# Fitting a helical minibinder to a sugar transporter subunit

The site on PTS lactose/cellobiose transporter subunit IIA posed a problem of mixed chemistry. A binder had to cover exposed leucine, methionine and valine side chains while accommodating the acidic and polar groups beside them.

Target sequence: MSEKVVQSAMAIILHAGDARVACKEALDAIAESDFVRAEEKLKEAQGKITEAHKVQTDAIQGETRGEESEYSLLFAHAQDTLMTIYSEINIAKQMFKIMKAFNARLAALEK

Starting binder, 67 residues long: NSEEKLKKLYKMMPRPTKEALKIIKRAKKIIKNSSSEDDRRKAKETIIKAALELIIKLDAAADKINN

In silico complex, binder last:
Amino acid sequence: MSEKVVQSAMAIILHAGDARVACKEALDAIAESDFVRAEEKLKEAQGKITEAHKVQTDAIQGETRGEESEYSLLFAHAQDTLMTIYSEINIAKQMFKIMKAFNARLAALEK
Amino acid sequence: NSEEKLKKLYKMMPRPTKEALKIIKRAKKIIKNSSSEDDRRKAKETIIKAALELIIKLDAAADKINN
Repeated sequence: MSEKVVQSAMAIILHAGDARVACKEALDAIAESDFVRAEEKLKEAQGKITEAHKVQTDAIQGETRGEESEYSLLFAHAQDTLMTIYSEINIAKQMFKIMKAFNARLAALEK
Repeated sequence: NSEEKLKKLYKMMPRPTKEALKIIKRAKKIIKNSSSEDDRRKAKETIIKAALELIIKLDAAADKINN
């Protein structure tokens, strides 16, 4: 096992965490009814999670030649982190749709 | 940006990574060379523990950089 394996896991976890920050910003924008900024931040979060997926895919093929136990543990953790944040983004996308529809109904009532 | 954040993470992690890999390298020699099933089992547990401790440090460093 090499520093390359550890660096790949670092990159996956960092990019996924960066996506989580953008996702939190999208949720804050939803709470403020700023749906333009919310959509921009959701697109940003999706782009960062896609970046993490690319690193994971490349690392899997390169790391099957190393020691299996520590390789498996590092990338299992990185994959769990990635999938957790991916799920958070999907939930945030649904919250965007729900709150946008709700806001439109409130606006119709105020007329 | 992502590249600057990644460079910061790479600067924070060389020592914890080197420490973990040293422990793992030693444990792998025991697994390869020992005739004792108990010693090999304990060495495998050592590898898992070292990897988990490195993961904890990595998560903390990444969180610090992202927040």

All structures and binding effects here were predicted from modelled interfaces, not measured. Each design was made from the current lead, the best binder up to that point.

## The hydrophobic centre

The first mutation, L9F, enlarged a leucine in the binder's first helix that lay against target Met10 and Leu14. The mutant was predicted to stick about as well as the starting binder, which remained the lead. Phenylalanine touched the same pair, so its ring apparently added little.

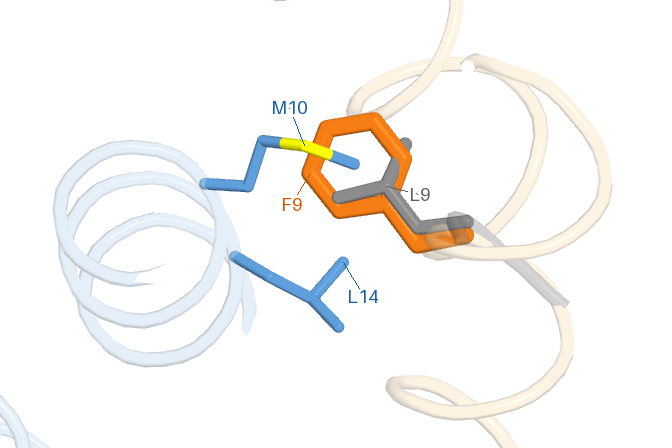
L9F beside target Met10 and Leu14, with the old side chain gray, the new one orange and target residues blue. Each close-up shows one of several predicted models, with close polar atoms joined by dashes; the text goes by what most predictions agree on, which may be fewer bonds.

L58I changed a leucine in the binder's second helix that contacted target Ala9, Met10 and Ile13. Computationally, this design bound far more favorably and became the lead. Isoleucine kept Met10 and Ile13 but left Ala9, while binder Tyr10 gained a hydrogen bond to the backbone of target Gln7 and binder Ala62 met target Leu14. Branching nearer the backbone may have helped both helices settle.

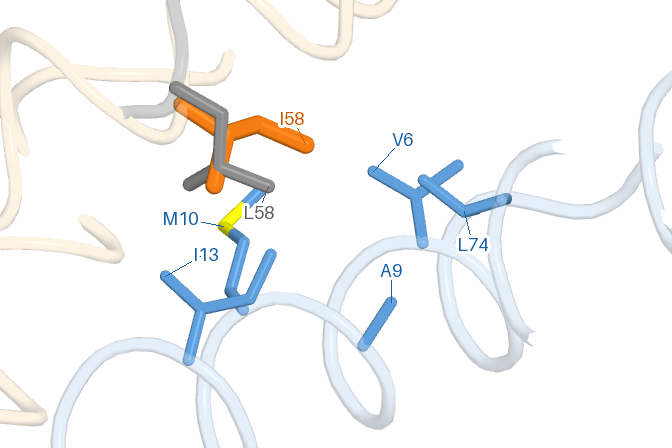
L58I among target Val6, Ala9, Met10, Ile13 and Leu74.

Y10D/I58M replaced that isoleucine along with binder Tyr10, which rested on target Gln7 and Met10. Scored against the current lead, its binding was judged worse. Methionine reached target Val6, Met10, Ile13 and Leu74, but aspartate found no lasting partner. Losing the tyrosine was a plausible cause, although the two effects could not be separated.

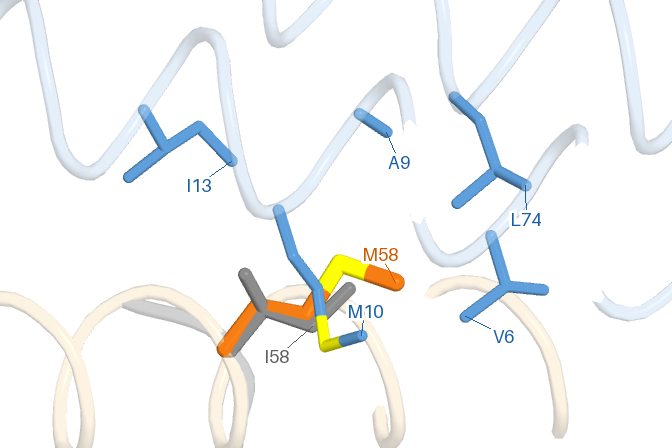
I58M among target Val6, Ala9, Met10, Ile13 and Leu74.

## The acidic edge

A51V added bulk where binder Ala51 touched target Glu70. With it, the binder likely ranked alongside the current lead, and alanine stayed. Valine also reached target Leu73 and Leu74, while binder Leu52 took over from Ile48 against Leu73. The packing seemed redistributed more than improved.

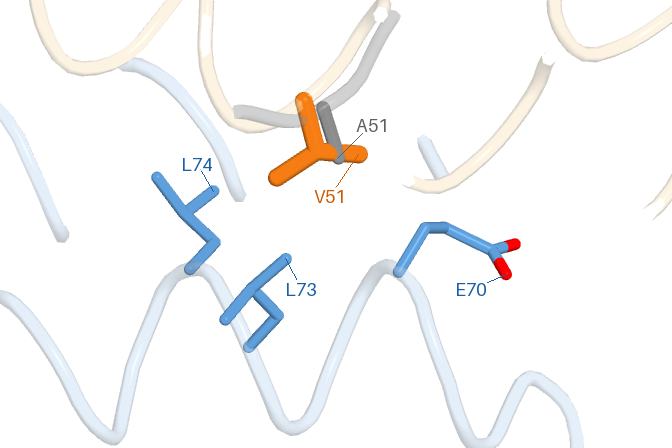
A51V near target Glu70, Leu73 and Leu74.

K28E reversed the charge of a binder lysine that formed salt bridges with target Glu68 and Glu70. The variant was a stronger predicted binder and became the lead. Glutamate hydrogen-bonded to the backbone of target Met1, despite lying near the like charge of Glu70. Exposed salt bridges often contribute little because water competes for them, so the new bond may have been worth more.

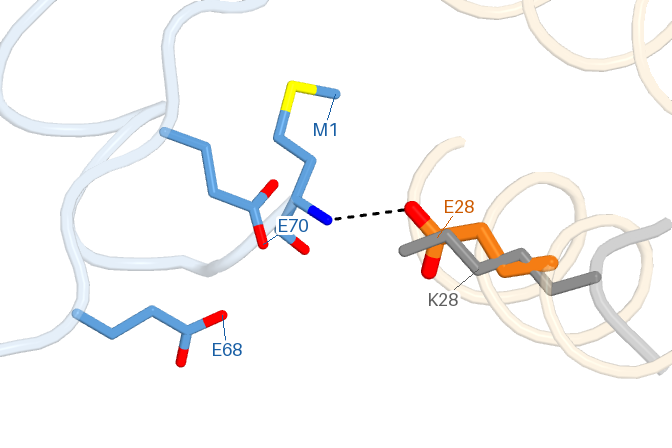
K28E with target Met1, Glu68 and Glu70.

## The central patch and its neighbouring histidine

I58F put an aromatic ring where binder Ile58 nestled against target Met10, Ile13 and Leu74. When this mutation was made, predicted binding fell sharply. No reliable bound arrangement emerged, though the ring may simply have been too bulky for the space.

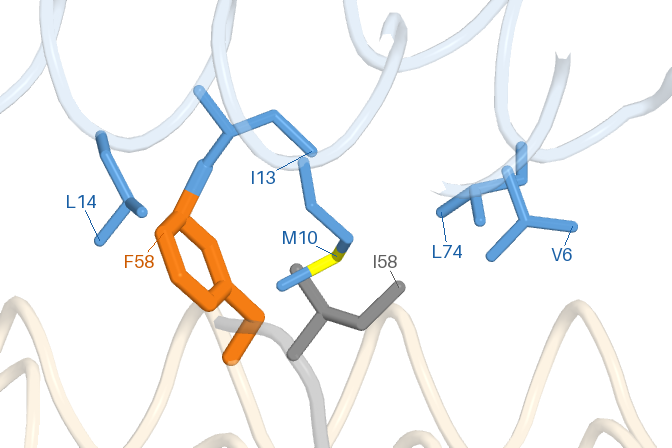
I58F with target Val6, Met10, Ile13, Leu14 and Leu74.

L6M replaced the binder leucine covering target Ala11 and Leu14. This design was expected to stick less well than the current lead. Methionine kept both partners, but binder Tyr10 lost its bond to the target Gln7 backbone. The more flexible side chain perhaps positioned the helix less firmly.

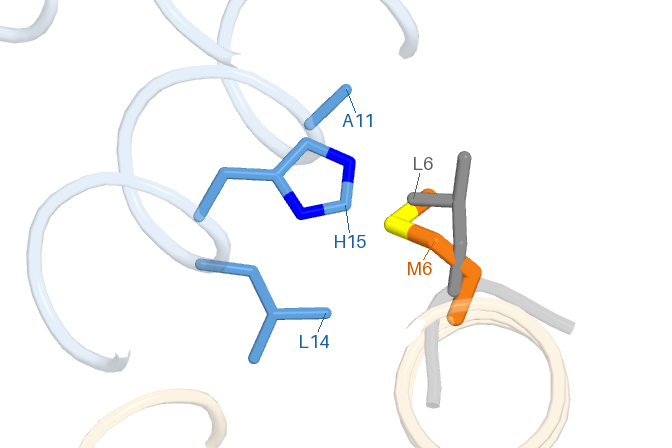
L6M beside target Ala11, Leu14 and His15.

D59S shortened the binder aspartate that leaned on target His77 and hydrogen-bonded to it. In the computation, it bound much less favorably than the current lead. Serine only grazed target Ile13, probably being too short to reach the histidine.

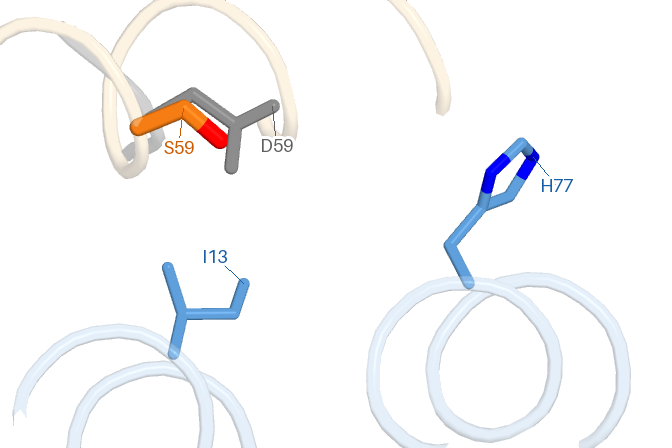
D59S near target Ile13 and His77.

D59G removed the same histidine-binding side chain altogether. Its modelled binding was judged far worse than the current lead's. The binder could not be placed with confidence; glycine offered target His77 no side chain and may also have loosened the helix.

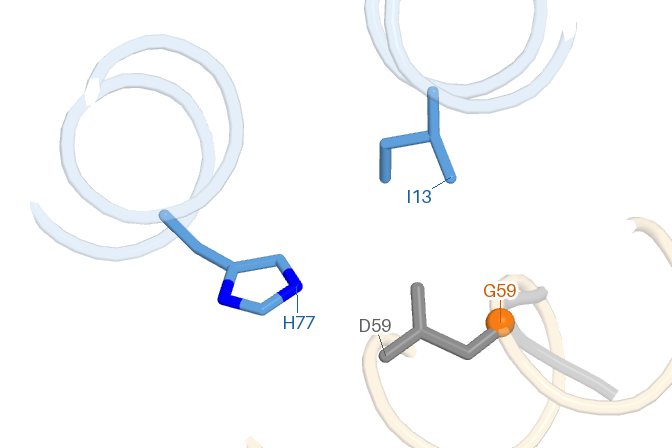
D59G near target Ile13 and His77.

L9I/D59N made two conservative changes, at the binder leucine on target Met10 and Leu14 and at the aspartate on target His77. With both, the binder likely ranked far below the current lead. Each new residue kept its contacts, including the hydrogen bond, so these did not explain the drop. A need for negative charge would fit all three replacements of Asp59, but L9I could also have contributed.

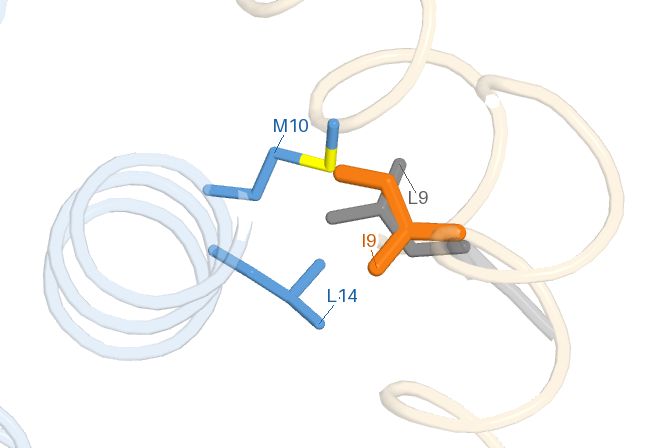
L9I beside target Met10 and Leu14.

## Nonpolar contacts along both helices

L52P put proline in place of a second-helix binder leucine that touched target Leu73. The variant was predicted to be a much weaker binder than the current lead. It gave no trustworthy complex, possibly because proline, which lacks a backbone amide hydrogen, disrupted the helix.

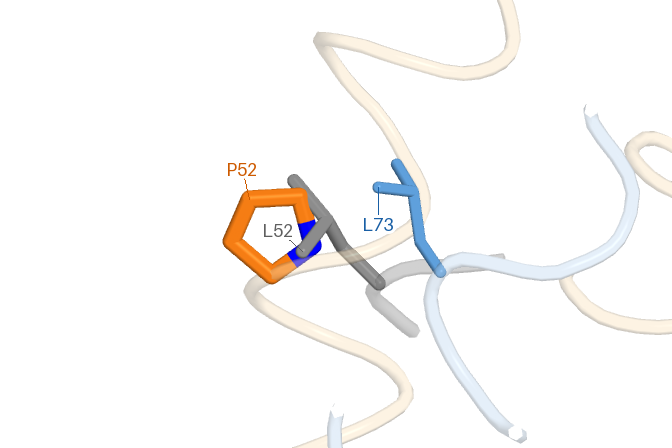
L52P next to target Leu73.

M13L exchanged the binder methionine resting on target Met10. With this change, computed binding stayed about level, and the lead was unchanged. Leucine met the same residue and seemed an adequate substitute, even though binder Ser2 lost a hydrogen bond to target Glu51.

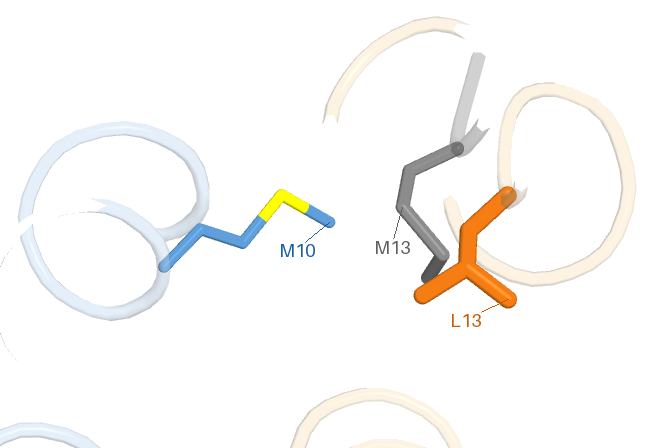
M13L next to target Met10.

L21K introduced a charge where binder Leu21 lay across target Met1, Glu3 and Val6. The mutant was predicted to stick far worse than the current lead. Lysine merely brushed target Met1, Ser2 and Glu3, suggesting that a nearby acid could not compensate for lost nonpolar packing.

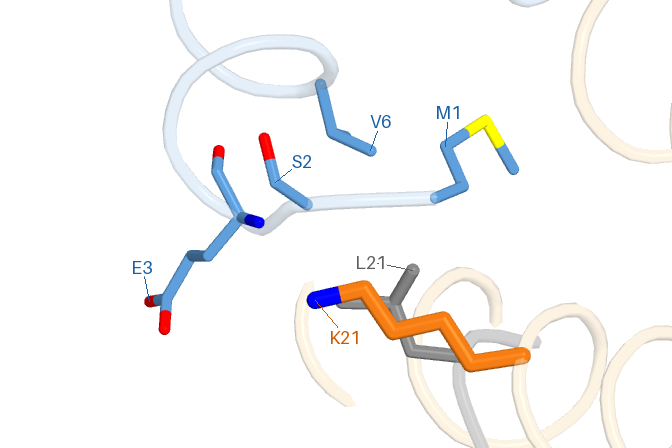
L21K among target Met1, Ser2, Glu3 and Val6.

L54F enlarged another binder leucine in contact with target Val6. Computationally, the design bound far less favorably than the current lead. Phenylalanine still touched Val6, while binder Leu21 lost contact with target Glu3. That small change hardly explained the loss, although the ring may have crowded its neighbours.

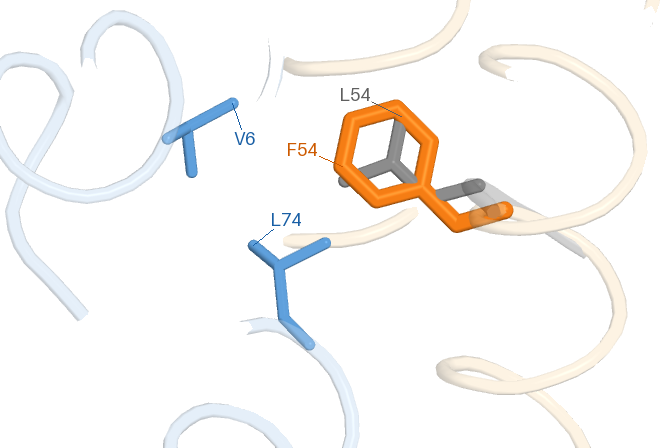
L54F near target Val6 and Leu74.

## Around target Leu14 and Asp18

N66D altered the binder asparagine that hydrogen-bonded to the backbone of target Leu14 and lay against target Asp18. Scored against the current lead, it was judged to bind far worse. Its bound position was uncertain, but chemistry suggested a reason: aspartate cannot donate the amide's hydrogen bond, and it would bring a negative charge toward Asp18.

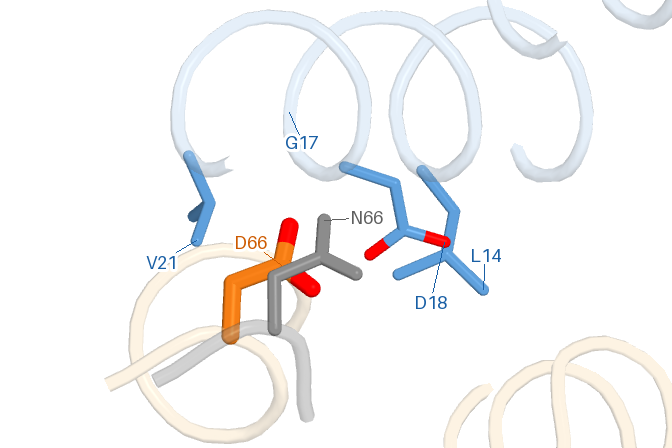
N66D with target Leu14, Gly17, Asp18 and Val21.

L6R/A62V changed two binder residues touching target Leu14, the first of which also covered target Ala11. This binder likely ranked far below the current lead. Arginine made only glancing contact with Leu14, whereas valine reached target Ile13 as well as Leu14. Given the L6M result, losing the leucine was a likely cause, but valine was never tested alone.

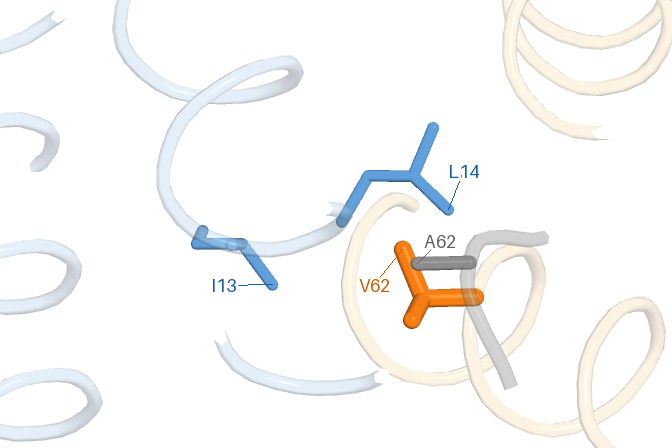
A62V beside target Ile13 and Leu14.

## The target's amino terminus and the Leu73 flank

Y10R/I48T replaced binder Tyr10, which contacted target Met10 and Gln7 and bonded to the latter's backbone, and binder Ile48, which skimmed target Leu73. The variant was a stronger predicted binder, and both mutations were carried forward. Arginine gave up Met10 but lay along Gln7 and hydrogen-bonded to it, while threonine settled against Leu73. Either could have supplied the gain.

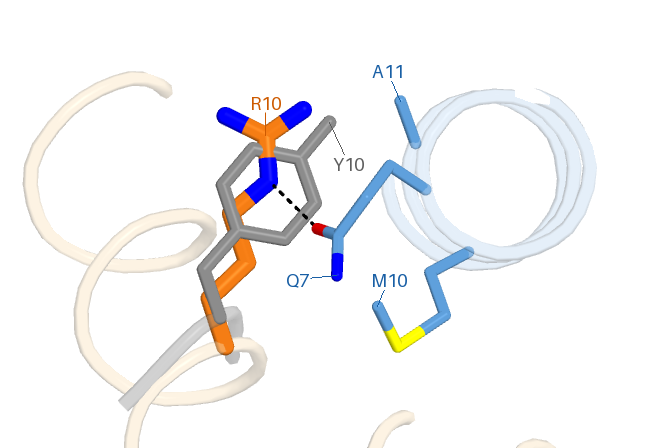
Y10R with target Gln7, Met10 and Ala11.

T17R lengthened a binder threonine that sat against target Val6. When it was made, predicted binding went down relative to the current lead. Arginine kept Val6 and added a salt bridge to target Glu3, so the contacts did not account for the decline. Confining a long, charged side chain may have cost more than the bridge returned.

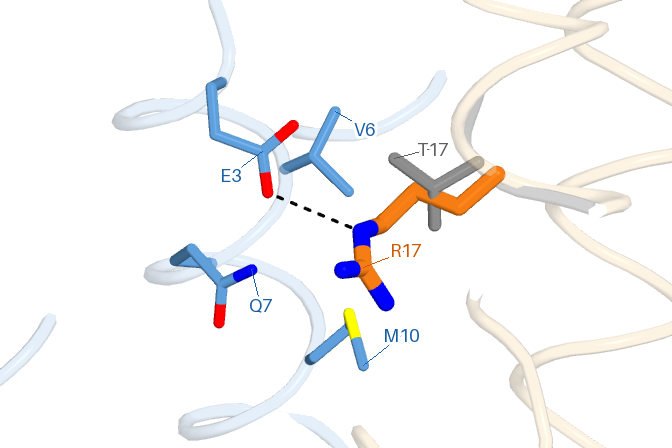
T17R with target Glu3, Val6, Gln7 and Met10.

A51Q returned to binder Ala51, which by now scarcely reached target Leu73. This design was predicted to stick better than the current lead and replaced it. Glutamine contacted target Met1 and Leu73 and hydrogen-bonded to the backbone of Leu73 and Leu74. Those bonds might explain why it helped where valine had not, although valine was tried in an earlier lead.

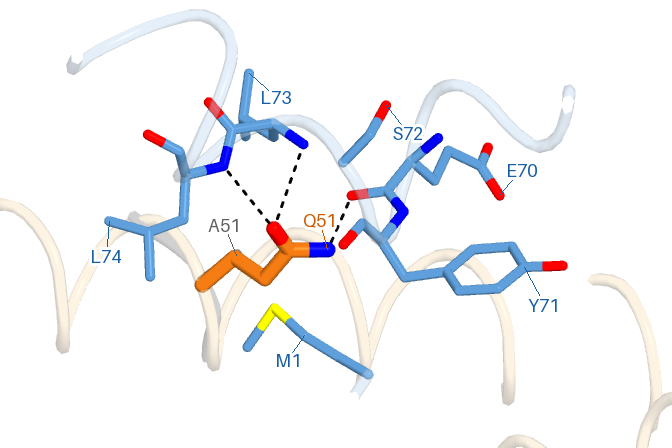
A51Q with target Met1 and the stretch from Glu70 to Leu74.

## What this target wants from a binder

The best design carried Y10R/K28E/I48T/A51Q/L58I. It ranked far above the starting binder in predicted binding, and its interface was modelled with confidence.

Its sequence: NSEEKLKKLRKMMPRPTKEALKIIKRAEKIIKNSSSEDDRRKAKETITKAQLELIIKIDAAADKINN

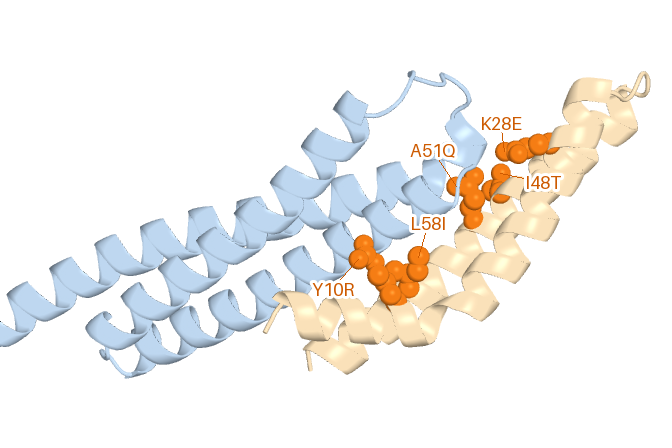
The whole final complex, with the target pale blue, the binder pale orange and side chains that differ from the start as orange spheres.

The predictions favored a closely fitted aliphatic face on the binder: Ile58 against target Met10, Ile13 and Leu74, Leu6 over target Ala11 and Leu14, and Leu21 and Leu54 on target Val6. Binder Leu52 and the untested Ile55 covered target Leu73. Binder positions 9 and 13 were more forgiving, accepting phenylalanine and leucine respectively without gain.

Around that face, they favored well-placed hydrogen bonds, from binder Asp59 to target His77 and from binder Glu28, Gln51 and Asn66 to the target's backbone. Binder Arg10 and Thr48 were favored as a pair, with their separate contributions unknown.

In the binder, the predictions argued against phenylalanine at 54 or 58, proline at 52, loss of the aspartate at 59, an acid at 66, and long positive side chains at 17, 21 and possibly 6. Neither added contacts nor a new salt bridge guaranteed better predicted binding.